The site addressed here on small ribosomal subunit protein uS17 poses a problem of charge and flexibility: it is rich in arginine, lysine and glutamate, and much of it lies in loops. A binder must cover long, well-hydrated side chains and compensate for the water they lose. The binder is an antibody Fv, and each variant is compared with the template, the best design up to that point. Nothing was tested at the bench; all structures and effects on binding are model predictions.

Target sequence: MAEERNVRKVRVGKVVSDKMEKTVVVAVERKVPHALYNKPMVSTKRFKAHDENNECRIGDTVKIVETRPLSKDKCWRVVEILERQK

Starting Fv: VH: DVQLVESGGGLVQPGGSRKLSCAASGFTFKLYDMHWVRQAPEKGLEWVAYITPDGTMKYYADTVKGRFTISRDNPKNTLFLQMTSLRSEDTAMYYCAREYYGPDYGAWVMDVWGAGTTVTVSS VL: DIQLTQSPASLAVSLGQRVTISCRASESVLLRGKNWLQWYQQKPGQPPKLLIYAASILQSGVPARFSGSGSGTDFSLNIHPVEEDDIAMYFCQQDLFLRWTFGGGTKLEIK

Predicted complex (target, then binder):
């Protein structure tokens, strides 16, 4: 019987700010139901994520994973740059 | 069974070096944050070092920063602590511990500890 | 770093009595509605064992006679009724912001 596991939330989004030391802001889009429309609506949520090596740039598509709070507002870290802009 | 087994302790002279190993079994090692925690004889616990599952983030207690390096070999299910410039105050039992994420409460806790390995720094 | 001060440093009680161990943090460990504080038991010759996390949540397999309470800076571990198996050192621990610190420990003995 294998242990089930240490499952952390994972999100994919676009870097929209990289002005802070070792910290980026990642915009993650999701589709949400809207009561007045027959179609889902897009909602965007922003997350502060840790970027240990300051490698992310605005426009990059990144994978972030949930982690223990690194500061009052930062509980995510960048684990992969999936796509560079340009 | 989930198990952590430390090795590599022993007697070392001041200024010397020692590399500790922690062999993990019974769980998917590469998914877990890991720690080293030490306990001097007849004293309390002191956190020493932390490493993320992918090894990209490493943090150290101020008392060991610059002298100790935590690392991991995920294919071999092994955690390491490289110690250099050892001092008498580094004499302790060294434990490795895994960090478990409890999704129901969103808690990260050191839930499994090894039995420890003793490092003694003495002339 | 957040300092944790435990009291008492040691105590001896009779079987069946209630024990309360105090842990005071130099700064609040409350963040996002959770207290980032754990309690560990360490029996002689053994590694620490997790008892309680998030101040009050009992780890799986830990007897219900253990409980934790408190918030912010003031925390307590309660044991009732005390049994022979509870002879150990007890440590509180906080884990905010990549700064793991432990209390000095409380030694529990049976009279």
């Amino acid at each position: 019987m294998a242990e089930e596991r240490n499952v952390r939330k994972v999100r994919v989004g676009k870097v929209v700010s990289d002005k802070m030391e070792k910290t980026v802001v990642v915009a993650v889009e999701r589709k949400v139901p809207h009561a007045l429309y027959n179609k889902p609506m897009v909602s965007t949520k922003r997350f502060k994520a840790h970027d240990e090596n300051n490698e992310c740039r605005i426009g990059d598509t990144v994978k972030i994973v949930e982690t223990r709070p690194l500061s009052k507002d930062k509980c995510w870290r960048v684990v992969e740059i999936l796509e560079r802009q340009k | 069974d989930v198990q952590l087994v430390e090795s590599g302790g022993g007697l070392v002279q001041p200024g010397g070096s020692r590399k500790l190993s922690c062999a993990a079994s019974g769980f998917t090692f590469k998914l877990y944050d890991m720690h080293w925690v030490r306990q001097a004889p007849e004293k309390g616990l002191e956190w020493v070092a932390y490493i993320t599952p992918d090894g990209t983030m490493k943090y150290y207690a101020d008392t060991v920063k610059g002298r100790f390096t935590i690392s991991r070999d995920n294919p071999k299910n092994t955690l390491f602590l490289q110690m250099t410039s050892l001092r008498s105050e580094d004499t302790a039992m060294y434990y490795c511990a895994r960090e478990y994420y409890g999704p129901d409460y969103g808690a990260w806790v050191m839930d499994v500890w090894g039995a420890g390995t003793t490092v003694t720094v003495s002339s | 770093d957040i300092q944790l001060t435990q009291s008492p440093a040691s105590l001896a009680v009779s079987l069946g009595q209630r024990v309360t161990i105090s842990c005071r943090a130099s700064e609040s460990v409350l963040l996002r509605g959770k207290n980032w504080l754990q309690w560990y038991q360490q029996k002689p010759g053994q590694p620490p064992k997790l008892l309680i996390y998030a101040a009050s949540i009992l780890q799986s397999g830990v007897p219900a006679r253990f409980s934790g309470s408190g918030s912010g800076t003031d925390f307590s571990l309660n044991i009732h009724p005390v049994e022979e198996d509870d002879i150990a050192m007890y440590f509180c621990q906080q884990d905010l912001f990549l700064r793991w610190t432990f209390g000095g420990g409380t030694k529990l003995e049976i009279k």

Binder residues are marked HC (heavy chain) or LC (light chain), and unmarked residues belong to the target. Numbering is sequential along each chain and follows no antibody scheme.

HC W108->Y, in CDR-H3, is expected to leave affinity about unchanged. Tyrosine keeps the packing against target T67 and R68 and the main-chain hydrogen bond to R68, while exchanging contact with E66 for R8. The smaller ring appears adequate but offers no gain, so the template keeps tryptophan.

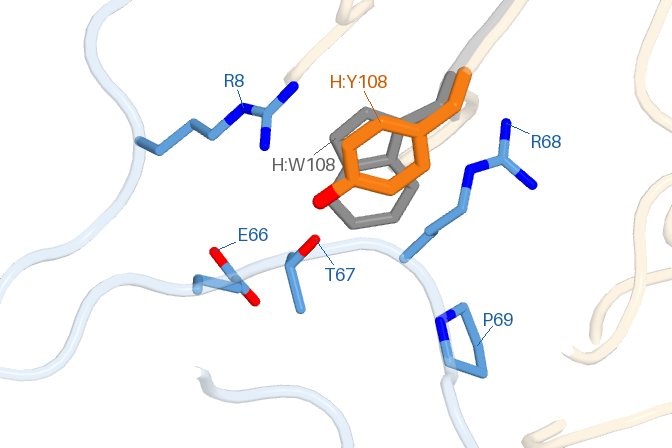
HC W108->Y, with the old side chain in gray, the new one in orange, and target R8, E66, T67, R68 and P69 in blue. These views use one predicted model apiece and draw its polar contacts as dashes; the text follows the consensus of the predictions, so the two can differ.

HC T52->V, in CDR-H2, ranks higher and becomes the template. Both residues lie against target R77, and elsewhere LC L31 loses contact with K72. Valine replaces a hydroxyl with a methyl and may better suit the aliphatic stem of the arginine, although the contacts alone do not explain the gain.

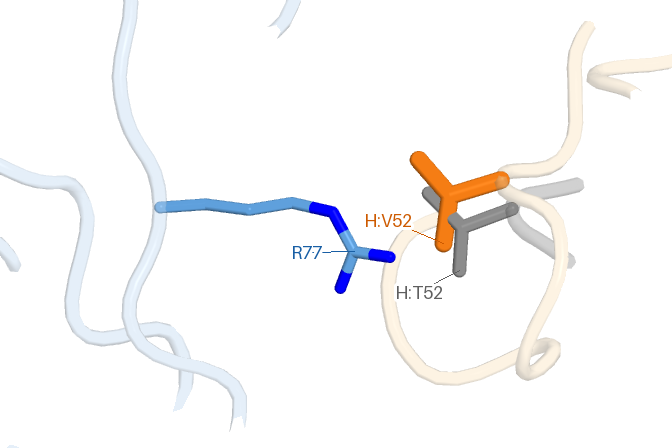
HC T52->V beside target R77.

HC D33->K, in CDR-H1, is expected to reduce affinity sharply. The aspartate forms a salt bridge with target R8, whereas the lysine variant cannot be placed reliably on the target. Replacing an ion pair with neighbouring positive charges is the likely cause.

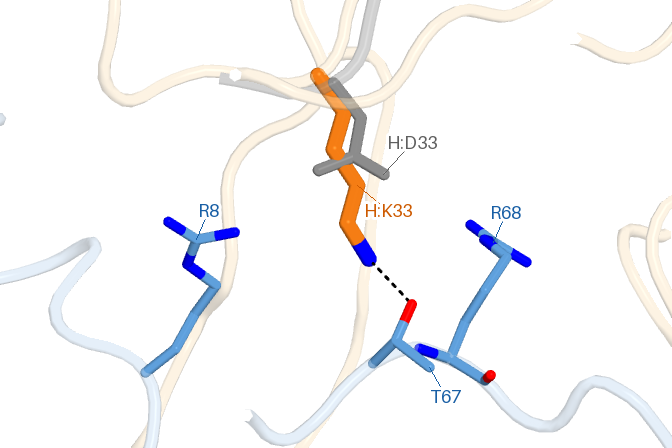
HC D33->K with target R8, T67 and R68.

HC L31->E, in CDR-H1, ranks level with the template and is not kept. Glutamate gains a salt bridge to target R5 but gives up the main-chain hydrogen bond to N6. Hydrogen bonds from HC T28 and HC Y32 to E4, and from HC T56 to R77, also disappear, plausibly cancelling the gain.

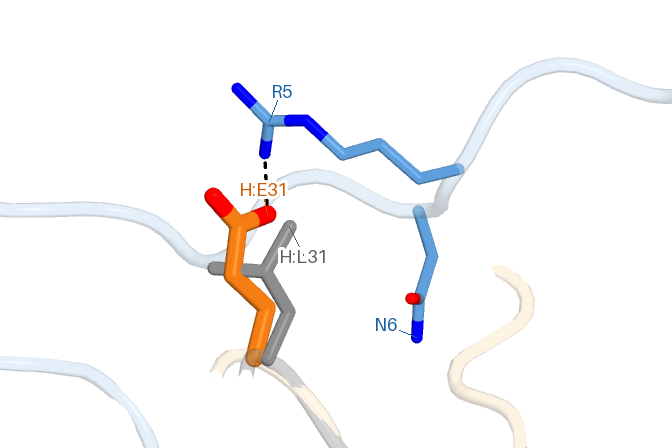
HC L31->E with target R5 and N6.

The variant HC V52->P + HC D104->N + LC L31->A + LC D95->F ranks far lower. No reliable complex emerges. In the template, HC V52 touches target R77, LC L31 touches P69, HC D104 has no stable partner, and LC D95 in CDR-L3 pairs with R68. Loss of that salt bridge is one plausible cause, but no edit is isolated.

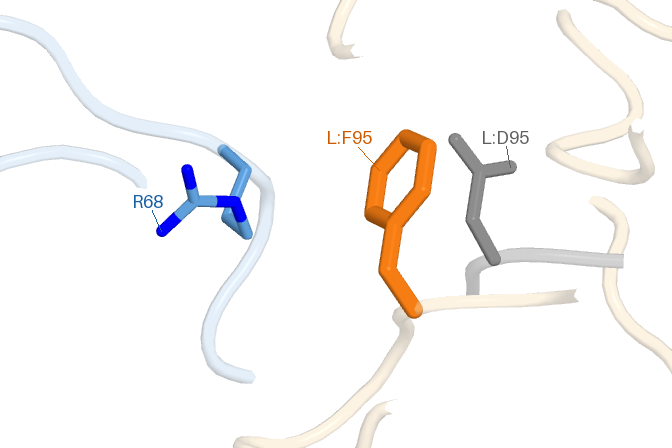
LC D95->F beside target R68.

With HC D33->E, predicted affinity is essentially unchanged. The salt bridge to target R8 survives the extra methylene, suggesting that charge matters more here than exact reach. Aspartate stays in the template.

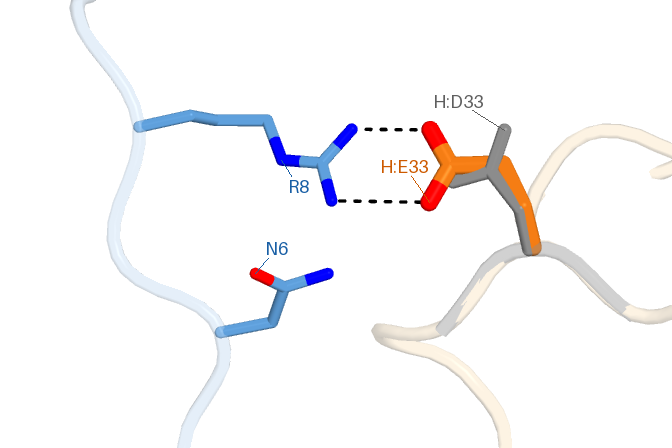
HC D33->E with target N6 and R8.

HC T28->L, in CDR-H1, ranks about the same and is not adopted. Threonine hydrogen-bonds to target E4, which leucine only grazes. That bond seems to contribute little in this template.

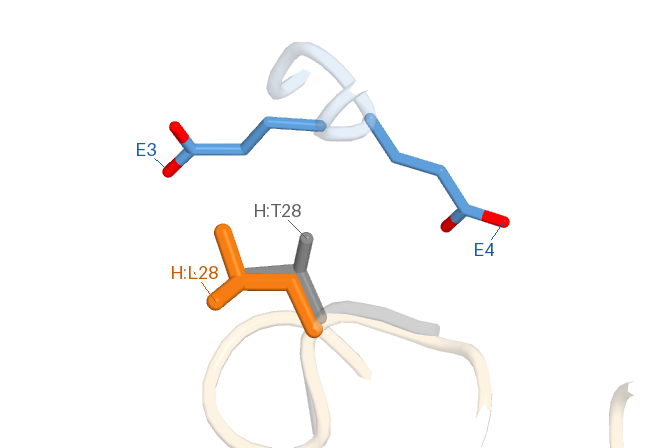
HC T28->L with target E3 and E4.

HC T56->V + HC Y100->N + HC Y101->F + LC L31->I is expected to reduce affinity greatly. HC V56 rests on target E52 instead of bonding to R77, and HC N100 loses the packing on R5. HC F101 lies against V7 and R8 without the tyrosine's hydrogen bonds to N6 and E66, while LC I31 adds contact with K72. Elsewhere, bonds from HC W108 to R68 and from LC R32 to K72 vanish, though HC Y59 gains one to E52. The new contacts apparently cannot replace the polar ones lost.

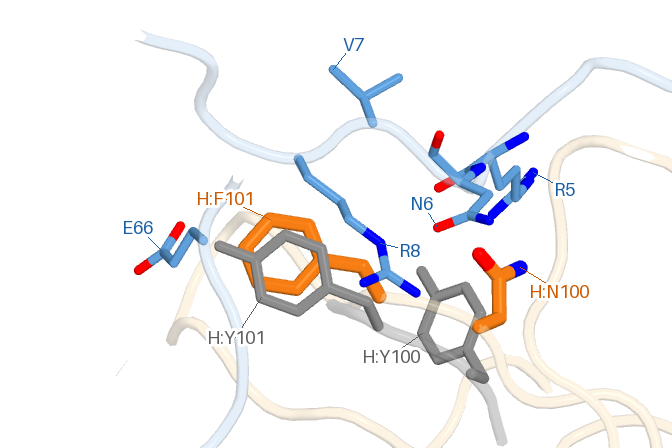
HC Y101->F + HC Y100->N with target R5, N6, V7, R8 and E66.

HC D33->Q + HC Y100->P + HC P103->R + LC R32->N falls far below the template. The salt bridge from HC D33 to target R8 and the bond from LC R32 to the K72 backbone are lost, and the edited CDR-H3 residues, formerly against R5, now only brush the target. The binding orientation also shifts and hydrogen bonds to E4 break, so the cost cannot be assigned to one edit.

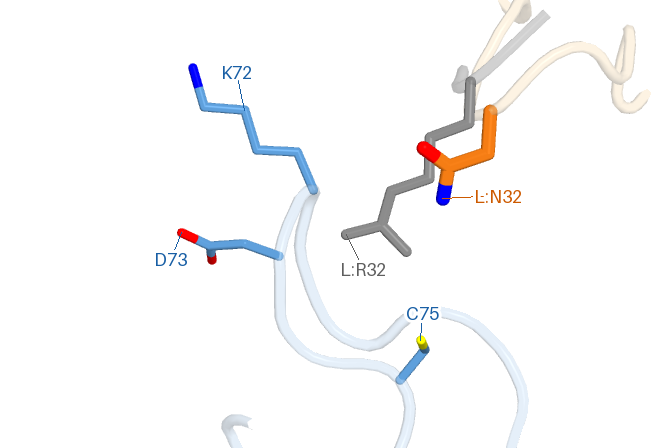
LC R32->N with target K72, D73 and C75.

HC L31->E + HC Y32->F + HC E99->D + LC L37->F is expected to enhance affinity, and all of these edits enter the template. HC E31 now forms a salt bridge with target R5, hydrogen-bonds to the N6 backbone, and bonds to R8 through its own main chain. HC F32 gives up the tyrosine's bond to E4 and lies against R5 and N6. HC D99 keeps the CDR-H3 salt bridge to R68, and the framework residue LC F37 makes no lasting target contact.

Around these edits, HC T28 now bonds to the backbone of E4, and HC R98 pairs with its carboxylate. The target's N-terminal segment thus appears better seated. Since HC L31->E alone is neutral, the gain probably depends on at least one accompanying edit.

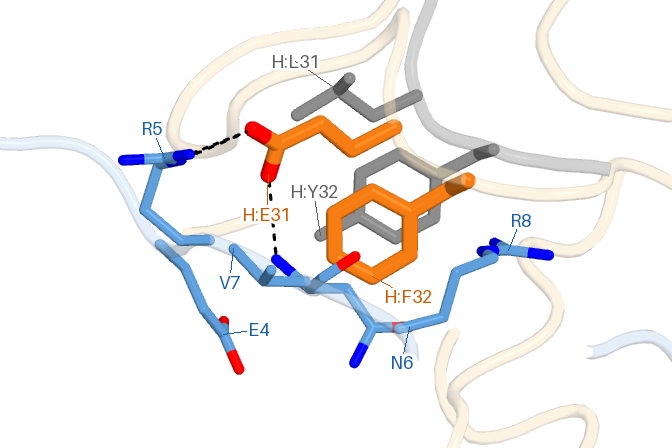
HC L31->E + HC Y32->F with target E4 through R8.

HC T28->Y + HC D33->S + HC Y100->R + LC D95->Y ranks much lower. HC Y28 keeps the main-chain pairing with target E4 and reaches E3, while HC R100 only skims N6, where the tyrosine packs. HC S33 and LC Y95 forfeit the salt bridges to R8 and R68, respectively. Removing acids while adding an arginine probably suits this basic surface poorly.

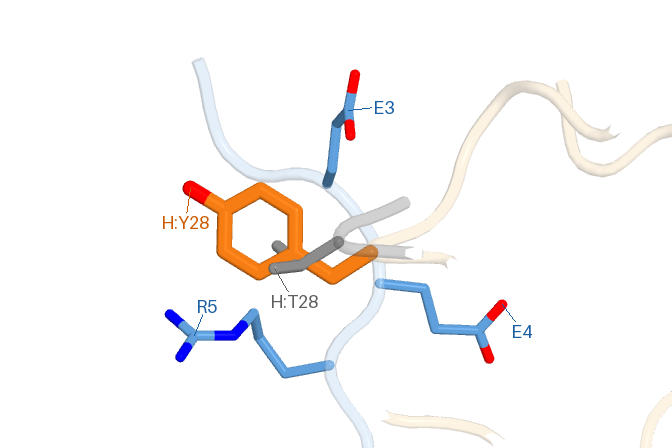
HC T28->Y with target E3, R5 and E4.

For HC E31->V + HC F32->Y + HC V52->T + LC L98->F, a large reduction in affinity is expected. HC V31 retains only a main-chain bond to target N6, HC Y32 loses contact with R5, and HC T28 releases the E4 backbone. HC T52 still touches R77 but reverses an earlier gain. LC F98 adds contact with P69, which seemingly cannot offset the looser hold on the N-terminal segment.

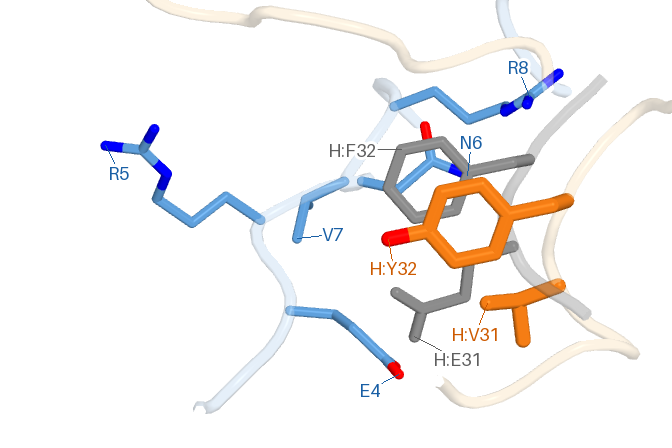
HC F32->Y + HC E31->V with target E4 through R8.

HC Y101->P, in CDR-H3, ranks lower. Tyrosine lies against target R8, hydrogen-bonds to E66 and makes a main-chain bond to N6; proline maintains none of these. HC F27 and HC T28 also disengage from E4. Proline lacks both the phenol and a backbone NH and restricts the loop, any of which could contribute.

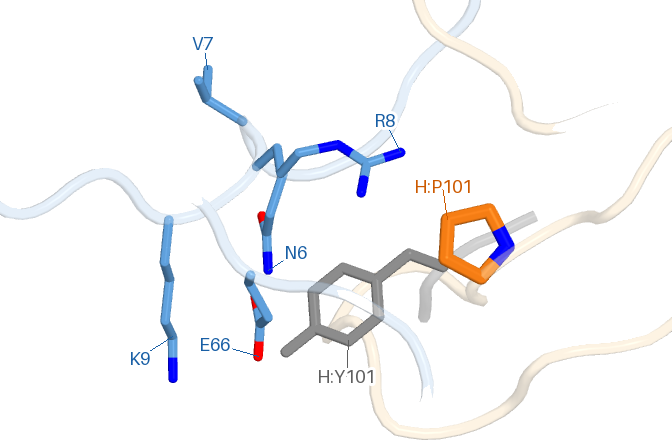
HC Y101->P with target N6, V7, R8, K9 and E66.

HC D54->L + HC D99->Q + HC Y100->L + LC R32->Y is expected to reduce affinity substantially. HC L54 trades the salt bridge with target R77 for packing on V79, and HC Q99 holds R68 by a hydrogen bond in place of an ion pair. HC L100 moves from N6 to R5, and LC Y32 keeps the bond to the K72 backbone while touching P69. The lost charges are a likely cause, together with the release of E4 by HC F27 and HC T28.

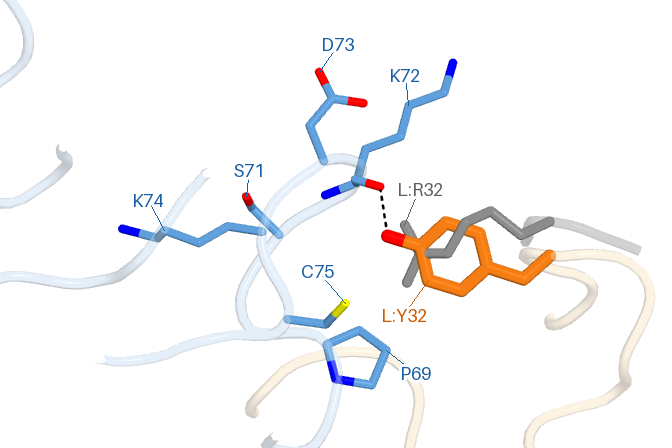
LC R32->Y with target P69 and S71 through C75.

The variant HC P53->N + HC W108->Y + LC L31->H + LC D95->N ranks below the template. New hydrogen bonds join HC N53 to target R77, HC Y108 to the T67 backbone and LC H31 to the K72 backbone. However, R68 loses its salt bridge with LC D95 and its main-chain bond from HC W108, and CDR-H1 contacts with E4 are lost. The added bonds appear to be worth less than the interactions surrendered.

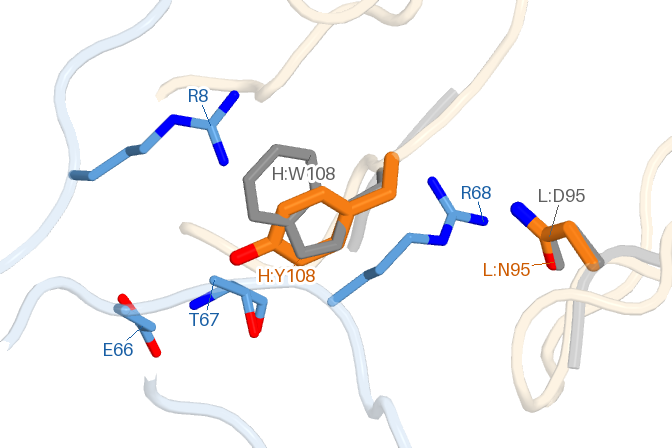
HC W108->Y + LC D95->N with target R8, E66, T67 and R68.

HC F27->H, in CDR-H1, has little expected effect on affinity. Either ring rests against target E4, while HC W108 shifts contact from R8 to E66. The position seems to accept a more polar ring, but the template retains phenylalanine.

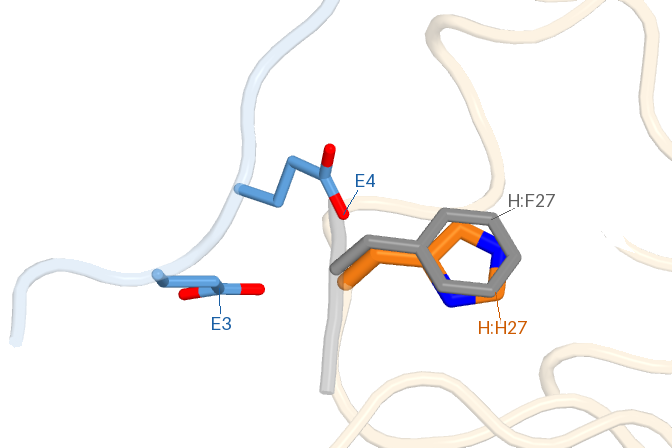
HC F27->H with target E3 and E4.

HC T56->A, in CDR-H2, leaves the ranking about the same and is not carried forward. Alanine loses the hydrogen bond to target R77 and makes only glancing contact with it and E52. That bond appears dispensable, perhaps because HC D54 already pairs with the arginine.

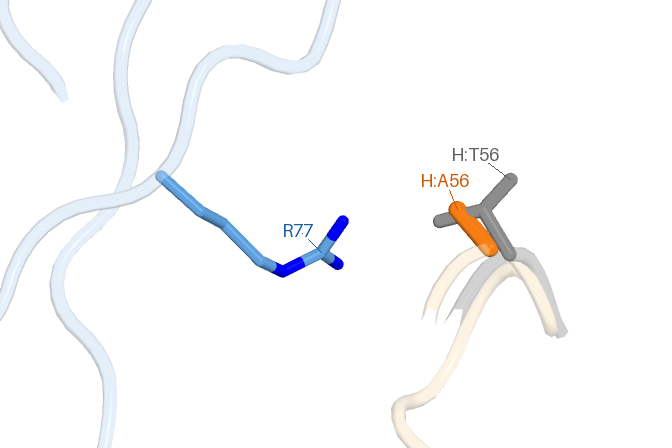
HC T56->A beside target R77.

HC V52->K + HC D99->E + HC Y101->Q + LC D95->N ranks far lower. The modelled complex is too uncertain for its contacts to be read. Judging from the template, the edits put a positive charge beside target R77, remove the ring lying on R8 and neutralize a partner of R68. Glutamate at HC 99 pairs with R68 in the starting Fv, making it the least likely cause.

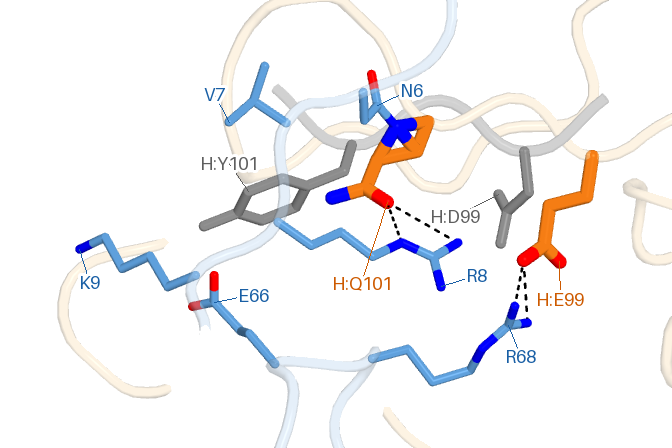
HC Y101->Q + HC D99->E with target N6 through K9, E66 and R68.

The best design overall carries HC L31->E + HC Y32->F + HC T52->V + HC E99->D + LC L37->F. It ranks far higher than the starting Fv, and its interface is predicted with confidence.

Final Fv: VH: DVQLVESGGGLVQPGGSRKLSCAASGFTFKEFDMHWVRQAPEKGLEWVAYIVPDGTMKYYADTVKGRFTISRDNPKNTLFLQMTSLRSEDTAMYYCARDYYGPDYGAWVMDVWGAGTTVTVSS VL: DIQLTQSPASLAVSLGQRVTISCRASESVLLRGKNWFQWYQQKPGQPPKLLIYAASILQSGVPARFSGSGSGTDFSLNIHPVEEDDIAMYFCQQDLFLRWTFGGGTKLEIK

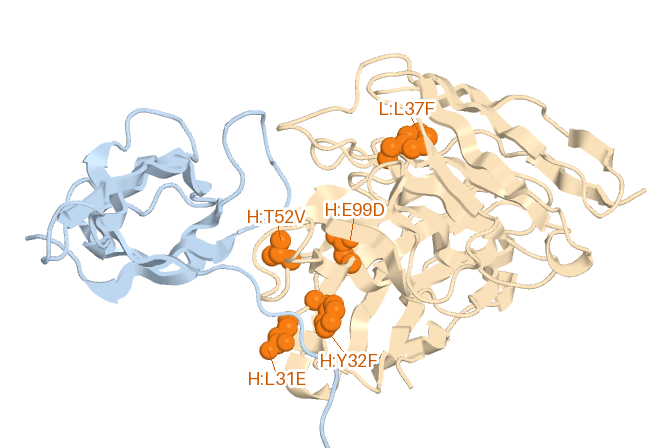
The whole final complex, with the target in pale blue, the binder in pale orange, and side chains that differ from the start as orange spheres.

The predictions favor a binder that meets the target's arginines with carboxylates: HC E31 for R5, HC D33 for R8, HC D54 for R77, and HC D99 with LC D95 for R68. The evidence is most direct at HC 33, where either acid serves and lysine is strongly disfavored. Support for the other acids comes from combined edits, and glutamate at HC 31 brings no gain alone.

Around these charges, the models favor valine over threonine at HC 52, an aromatic ring at HC 108 against T67 and R68, and tyrosine at HC 101 linking N6, R8 and E66. They also favor a CDR-H1 that follows the target's N-terminal segment, as HC T28, HC E31 and HC F32 do together. Nonpolar HC M57, LC L31, LC W36, LC F97, LC L98 and LC W100 cover the loop from R68 to K72, although their individual contributions are unresolved. HC 27 tolerates histidine, and HC 56 tolerates alanine. The changes to avoid, on these predictions, are neutralizing or reversing the interface acids, placing proline at HC 101, and trading ion pairs for extra packing or neutral hydrogen bonds.